# Designing a minibinder for quinone oxidoreductase 2

How can a small protein grip a surface that mixes exposed backbone, charged side chains and greasy patches? Polar groups that give up water need new partners, while nonpolar groups need a close fit. Here a 63-residue minibinder faces that problem on quinone oxidoreductase 2 from Stappiaceae.

Target: MIAVTGANGQLGRLVLKHLAKQTSEQVRALVRTPAKGQDIASEQISVVKGDYDDPASLAAALSGVERLVVISGSEVGKRVPQHAAIIDAAKAAGVQFIVYTSLLNVPQSSLILGAEHIETEKLLVESGIAHAILRNGWYLENFAGTVAAALAHGAVIGASGDGKFSAAGREDYAEAAAKVVAGTDLSTRSFDLGGTPAFTRREFAEELSRLSGRTIAYNNLDETAYAEILVQAGLPEGLAKALADADRGAEAGELETASTDLEKLIGRPAKTLRSFIEEALATSERTV

Starting binder: MITVEELKKLGIDNVEFGKDESIIYAFKKEEDGKTYYVNIEVSGDSFDVKVFEDKDEFLDFLR

Every structure here is computed, and every binding outcome is inferred from those structures without any measurement. Each step mutates the best design so far and is compared with it.

## Step 1

True or false: I2L, Y25Q, E31L and D48T together would favor binding. False; they are predicted to disfavor it strongly.

Beforehand, binder Y25 rests on target P236, binder E31 hydrogen-bonds to target H153, and binder D48 pairs with target Q10 and R170. The binder's I2 has no lasting contact. The variant cannot be placed reliably, so no single mutation can be blamed, and the starting design stays.

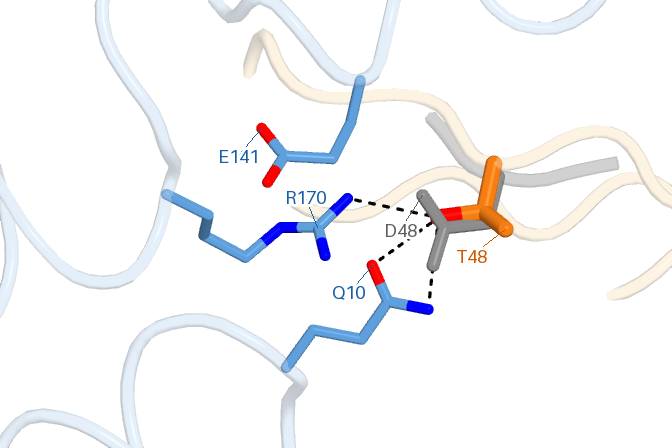
D48T near target Q10, E141 and R170, with the old side chain gray, the new one orange and target residues blue. These views use one predicted model apiece and draw its polar contacts as dashes; the description keeps to bonds found in a majority of the models.

## Step 2

Do S43D and K50Y make a better, worse or equivalent binder? A better one, by prediction, and both carry forward.

Binder S43, on strand 3, only grazes the target. D43 lies against target G9 and Q10 and hydrogen-bonds to the backbone of Q10 and L11. Backbone NH groups at the start of a helix suit a carboxylate, which probably explains the gain. However, binder Y50 also brushes target Q10, where K50 had no regular contact, so the credit cannot be divided.

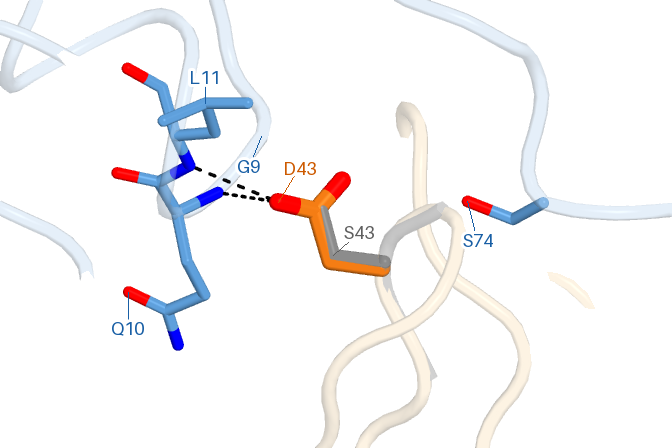
S43D beside target G9, Q10, L11 and S74.

## Step 3

Do E31D and V49E weaken the interaction? Yes, the predicted interaction is much weaker, and both are dropped.

E31D shortens the binder side chain that reaches target H153. V49E puts a charge on strand 4, where valine skims target G145. Lost reach or a poorly solvated charge could matter, but the model finds no dependable arrangement to inspect.

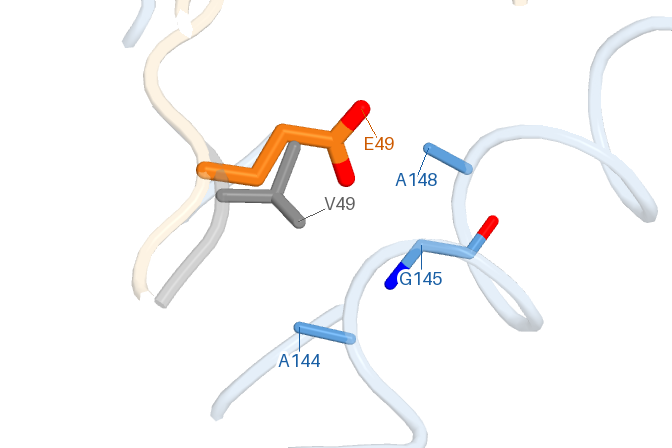
V49E, laid onto the earlier design's pose, near target A144, G145 and A148.

## Step 4

True or false: E21Q would favor binding. True, according to the prediction, and it is kept.

In a binder loop, E21 lies against target G6, N8 and G9 and hydrogen-bonds to the backbone of target R32. Q21 keeps the two glycine contacts and a main-chain bond to target S74, but bonds to the backbone of target S72 instead of R32. An amide can donate a hydrogen bond, which a carboxylate cannot, and that may suit this spot. Nearby, binder D20 trades its bond to target N8 for contact with target V31.

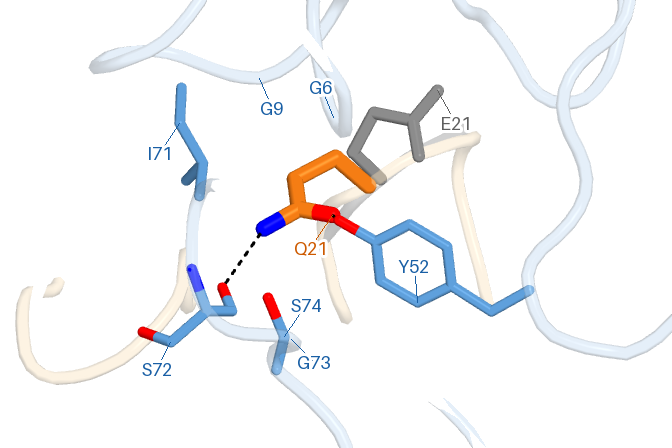
E21Q among target G6, G9, Y52, S72 and S74.

## Step 5

Is the binder better, worse or equivalent with I23V and D43N? It is predicted to be far worse, so neither is adopted.

On strand 2, binder V23 touches target S74 and E75 just as I23 does. Binder N43 keeps the bond to the backbone of target Q10 but loses the one to L11, and binder D48 loses its bond to target Q10. Replacing one of aspartate's two acceptor oxygens is the likelier cause, though the mutations are not separated here.

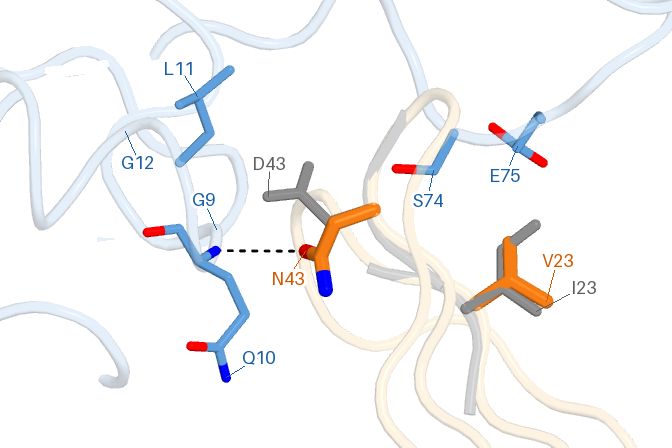
D43N and I23V with target G9, Q10, L11, S74 and E75.

## Step 6

Does D43L weaken the interaction? Yes, the model predicts a severe loss and offers no reliable complex, so D43 stays.

Leucine is close to aspartate in shape, but its side chain cannot hydrogen-bond. It would presumably leave the backbone NH groups of target Q10 and L11 without a partner.

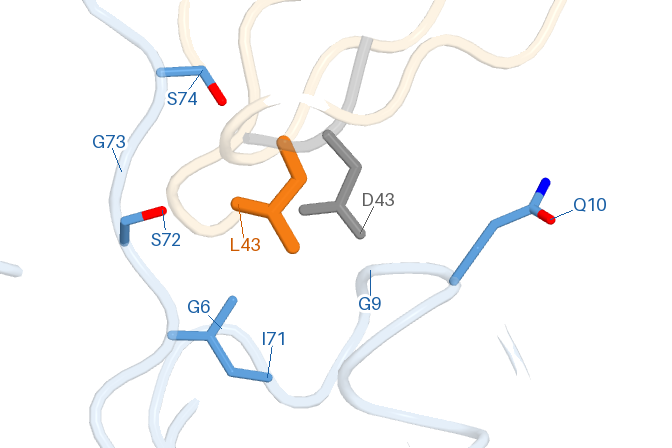
D43L near target G9, Q10, S72 and S74.

## Step 7

True or false: E31D, Y36E, I40A and E41L together would favor binding. False; they are expected to disfavor it, and the set is discarded.

On strand 3, binder A40 scarcely reaches target L235, which I40 lies against, and binder E36 loses the tyrosine's contact with target V288. Binder L41 still touches target Q10, and position 31 remains marginal. Lost nonpolar contact may explain the decline, even though binder Y25 and V42 now meet target L239.

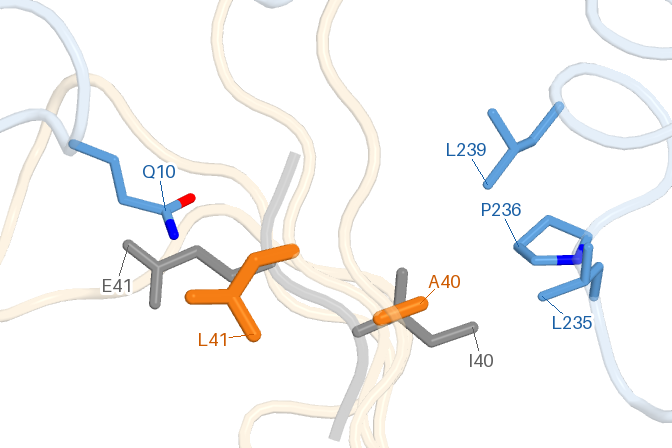
I40A and E41L with target Q10, L235, P236 and L239.

## Step 8

Does D13E give a better, worse or equivalent binder? The prediction is about equivalent, and D13 is retained.

Neither acid in this binder loop makes lasting contact with the target, so an extra methylene has little to act on.

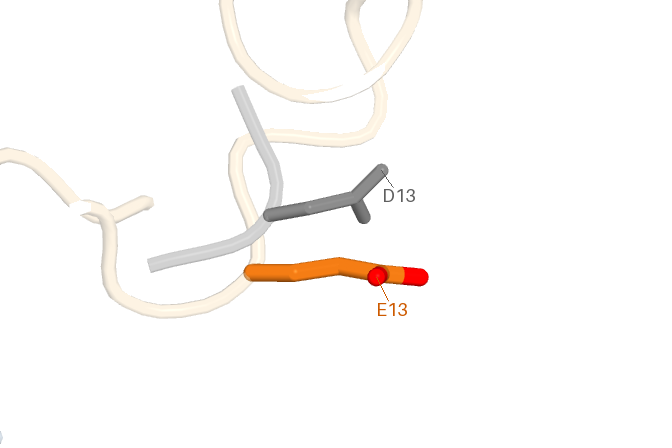
D13E, with no target residue close enough to be drawn.

## Step 9

Do Q21F, Y25W, Y36F and F47D weaken the interaction? Yes, drastically in the prediction, and all are set aside.

Binder F21 cannot make glutamine's side-chain bond to target S72. F47D puts a charge where the binder's ring meets target N142 and L243. The other two mutations alter binder rings lying on target P236 and V288. With no trustworthy placement, these remain only possible causes.

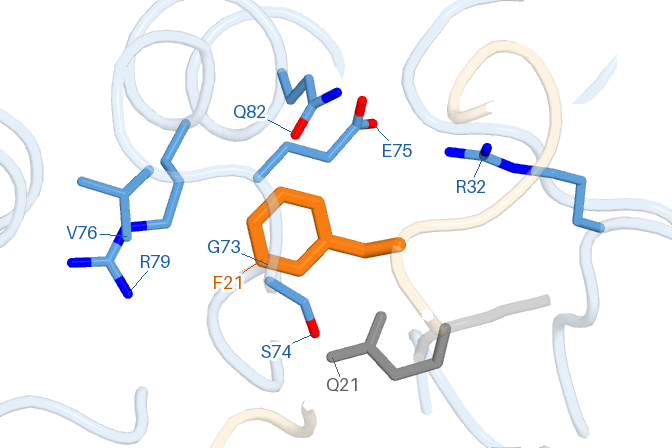
Q21F, laid onto the earlier design's pose, near target R32, G73, S74 and E75.

## Step 10

True or false: Q21H, Y25F, D43N and E53K together would favor binding. False; predicted binding falls sharply, and none is kept.

The model gives no convincing complex. Histidine is polar, but its rigid ring may not reach the backbone of target S72 as binder Q21 does, and N43 again removes the binder's carboxylate from target Q10 and L11. Y25F removes a hydroxyl near target P236, while E53K reverses a charge at the interface's edge.

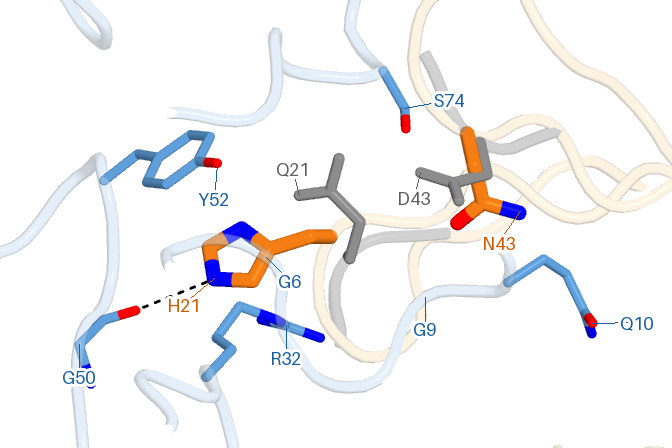
Q21H and D43N near target G6, G9, Q10, R32 and S74.

## Step 11

Is a binder with V42T, D43S, S46T and F47Q better, worse or equivalent? Far worse, by prediction, so the best design so far stands.

These mutations flank the turn between binder strands 3 and 4. They remove the carboxylate at 43 and the ring against target L243, add a hydroxyl near target L239, and branch the serine that bonds to target R170. No reliable structure shows which matters most.

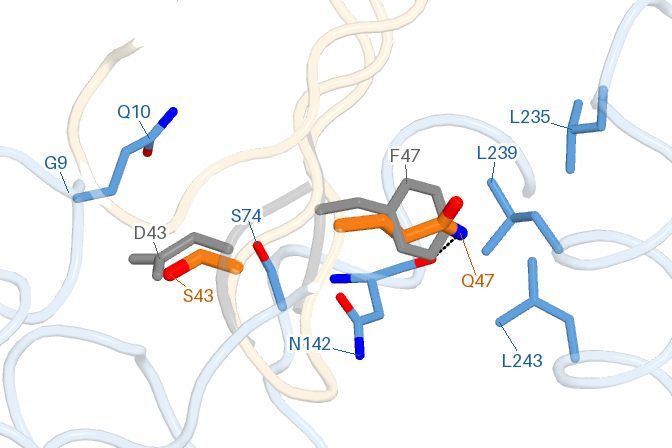
F47Q and D43S with target G9, Q10, N142, L239 and L243.

## Step 12

Do S22G, K29M, E31T and D45N weaken the interaction? Yes, the modelled interaction is far weaker, and the set is dropped.

In the turn, binder D45 forms a salt bridge with target R79 and a hydrogen bond with target H117. Neutral N45 keeps only a hydrogen bond to R79 from that pair, and touches target L113. Binder M29 touches target A233 but loses lysine's bond to its backbone, while binder T31 rests on target H153. Binder Q21, beside the more flexible G22, loses its bonds to target S72 and S74. Several lost polar links probably add up.

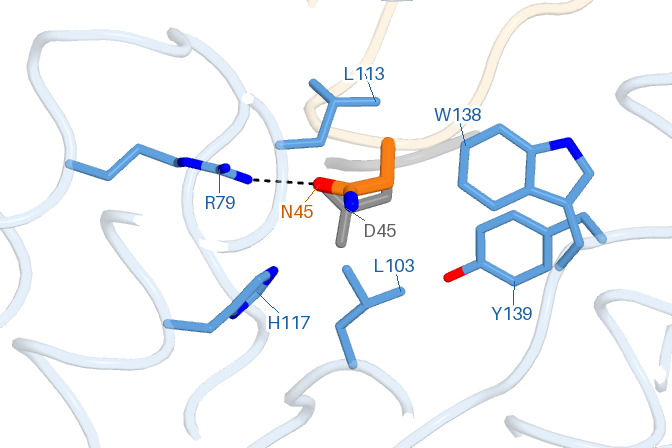
D45N near target R79, L113 and H117.

## Step 13

True or false: Q21L would favor binding. False; it is predicted to disfavor binding greatly, so Q21 remains.

Binder L21 lies against target G6 and Y52 and keeps the main-chain bond to target S74, but cannot bond to S72 through its side chain. Nonpolar contact apparently does not replace the amide, consistent with the other variants at this position.

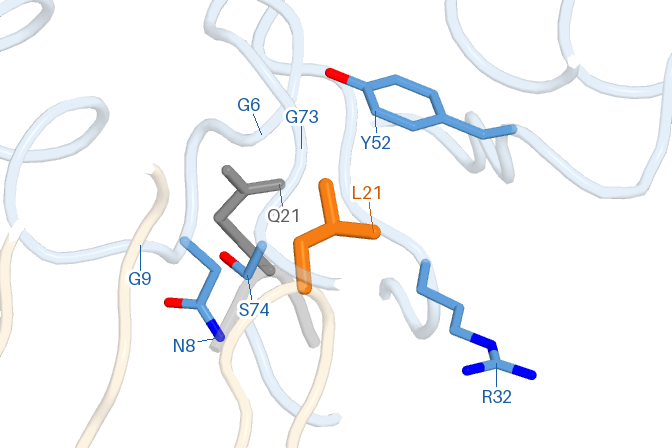
Q21L near target G6, G9, Y52 and S74.

## Step 14

Do L10H, G18V, I23V and V51A give a better, worse or equivalent binder? A better one is predicted, and all four carry forward.

On strand 1, binder V18 reaches target E75, where glycine made no regular contact, and binder V42 gains a main-chain bond to target S74. Binder V23 preserves isoleucine's contacts, while the binder's H10 and A51 have no lasting ones. V18 is a plausible contributor, but it is not tested alone. Finding I23V in this set also points toward D43N as the problem in step 5.

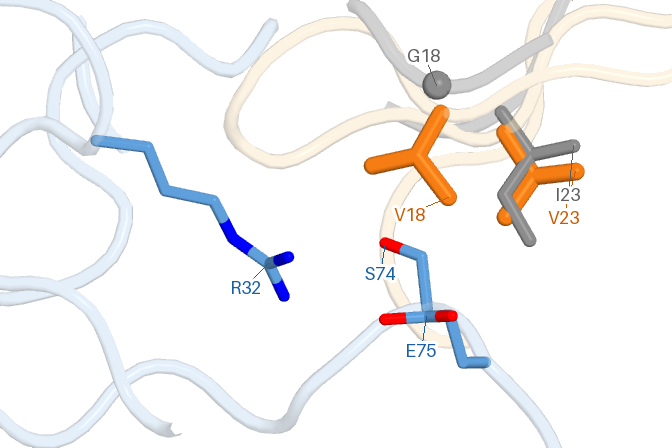
I23V and G18V with target R32, S74 and E75.

## Step 15

Does D48T weaken the interaction? No, the predicted interaction is essentially unaffected, and D48 stays.

On strand 4, binder T48 still bonds to target Q10 and R170, with a hydrogen bond replacing the salt bridge. Binder E31 loses its bond to target H153 at no evident cost. The charge at 48 seems dispensable, suggesting that D48T alone does not explain step 1.

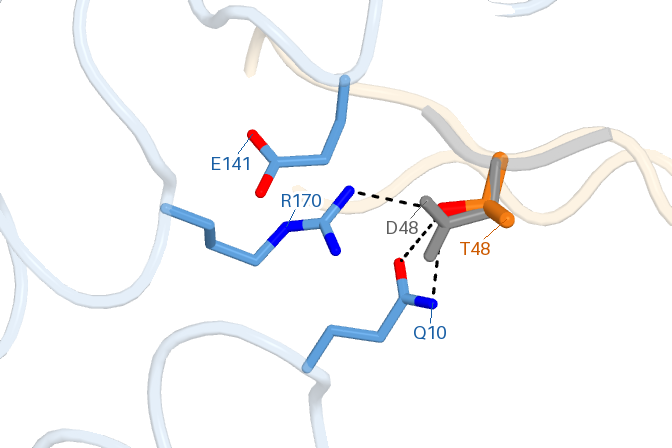
D48T beside target Q10, E141 and R170.

## What the predictions favor

The best design overall comes from step 14 and carries L10H, G18V, E21Q, I23V, S43D, K50Y and V51A. It is predicted to bind far better than the start, with a confidently modelled interface.

Final binder: MITVEELKKHGIDNVEFVKDQSVIYAFKKEEDGKTYYVNIEVDGDSFDVYAFEDKDEFLDFLR

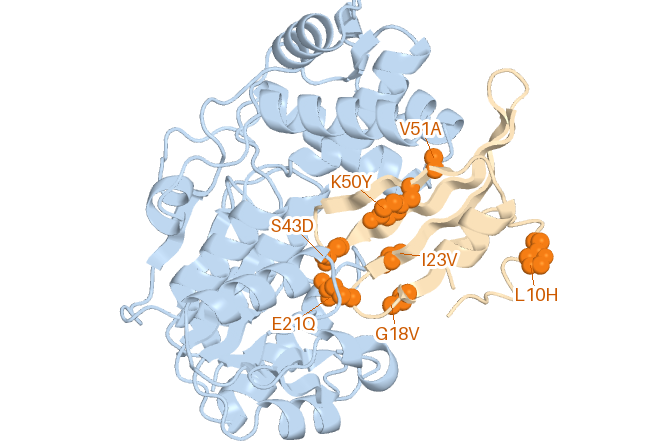
The whole final complex, with the target pale blue, the binder pale orange and side chains that differ from the start as orange spheres.

Above all, the predictions favor well-matched partners for the target's exposed backbone: aspartate at binder position 43 for target Q10 and L11, and glutamine at 21 for target S72. Leucine at either position is strongly disfavored.

Evidence from grouped mutations is less certain. It favors an acid at binder position 45 for target R79 and H117, and nonpolar bulk at binder 25, 40 and 47 against target P236, L235, L239 and L243. Valines at binder 18 and 23 fit against target E75. Binder position 48 accepts either aspartate or threonine as a partner for target Q10 and R170.

The predictions argue against neutralizing the binder's acids at 43 and 45, placing rings at 21, shrinking I40, or making F47 polar.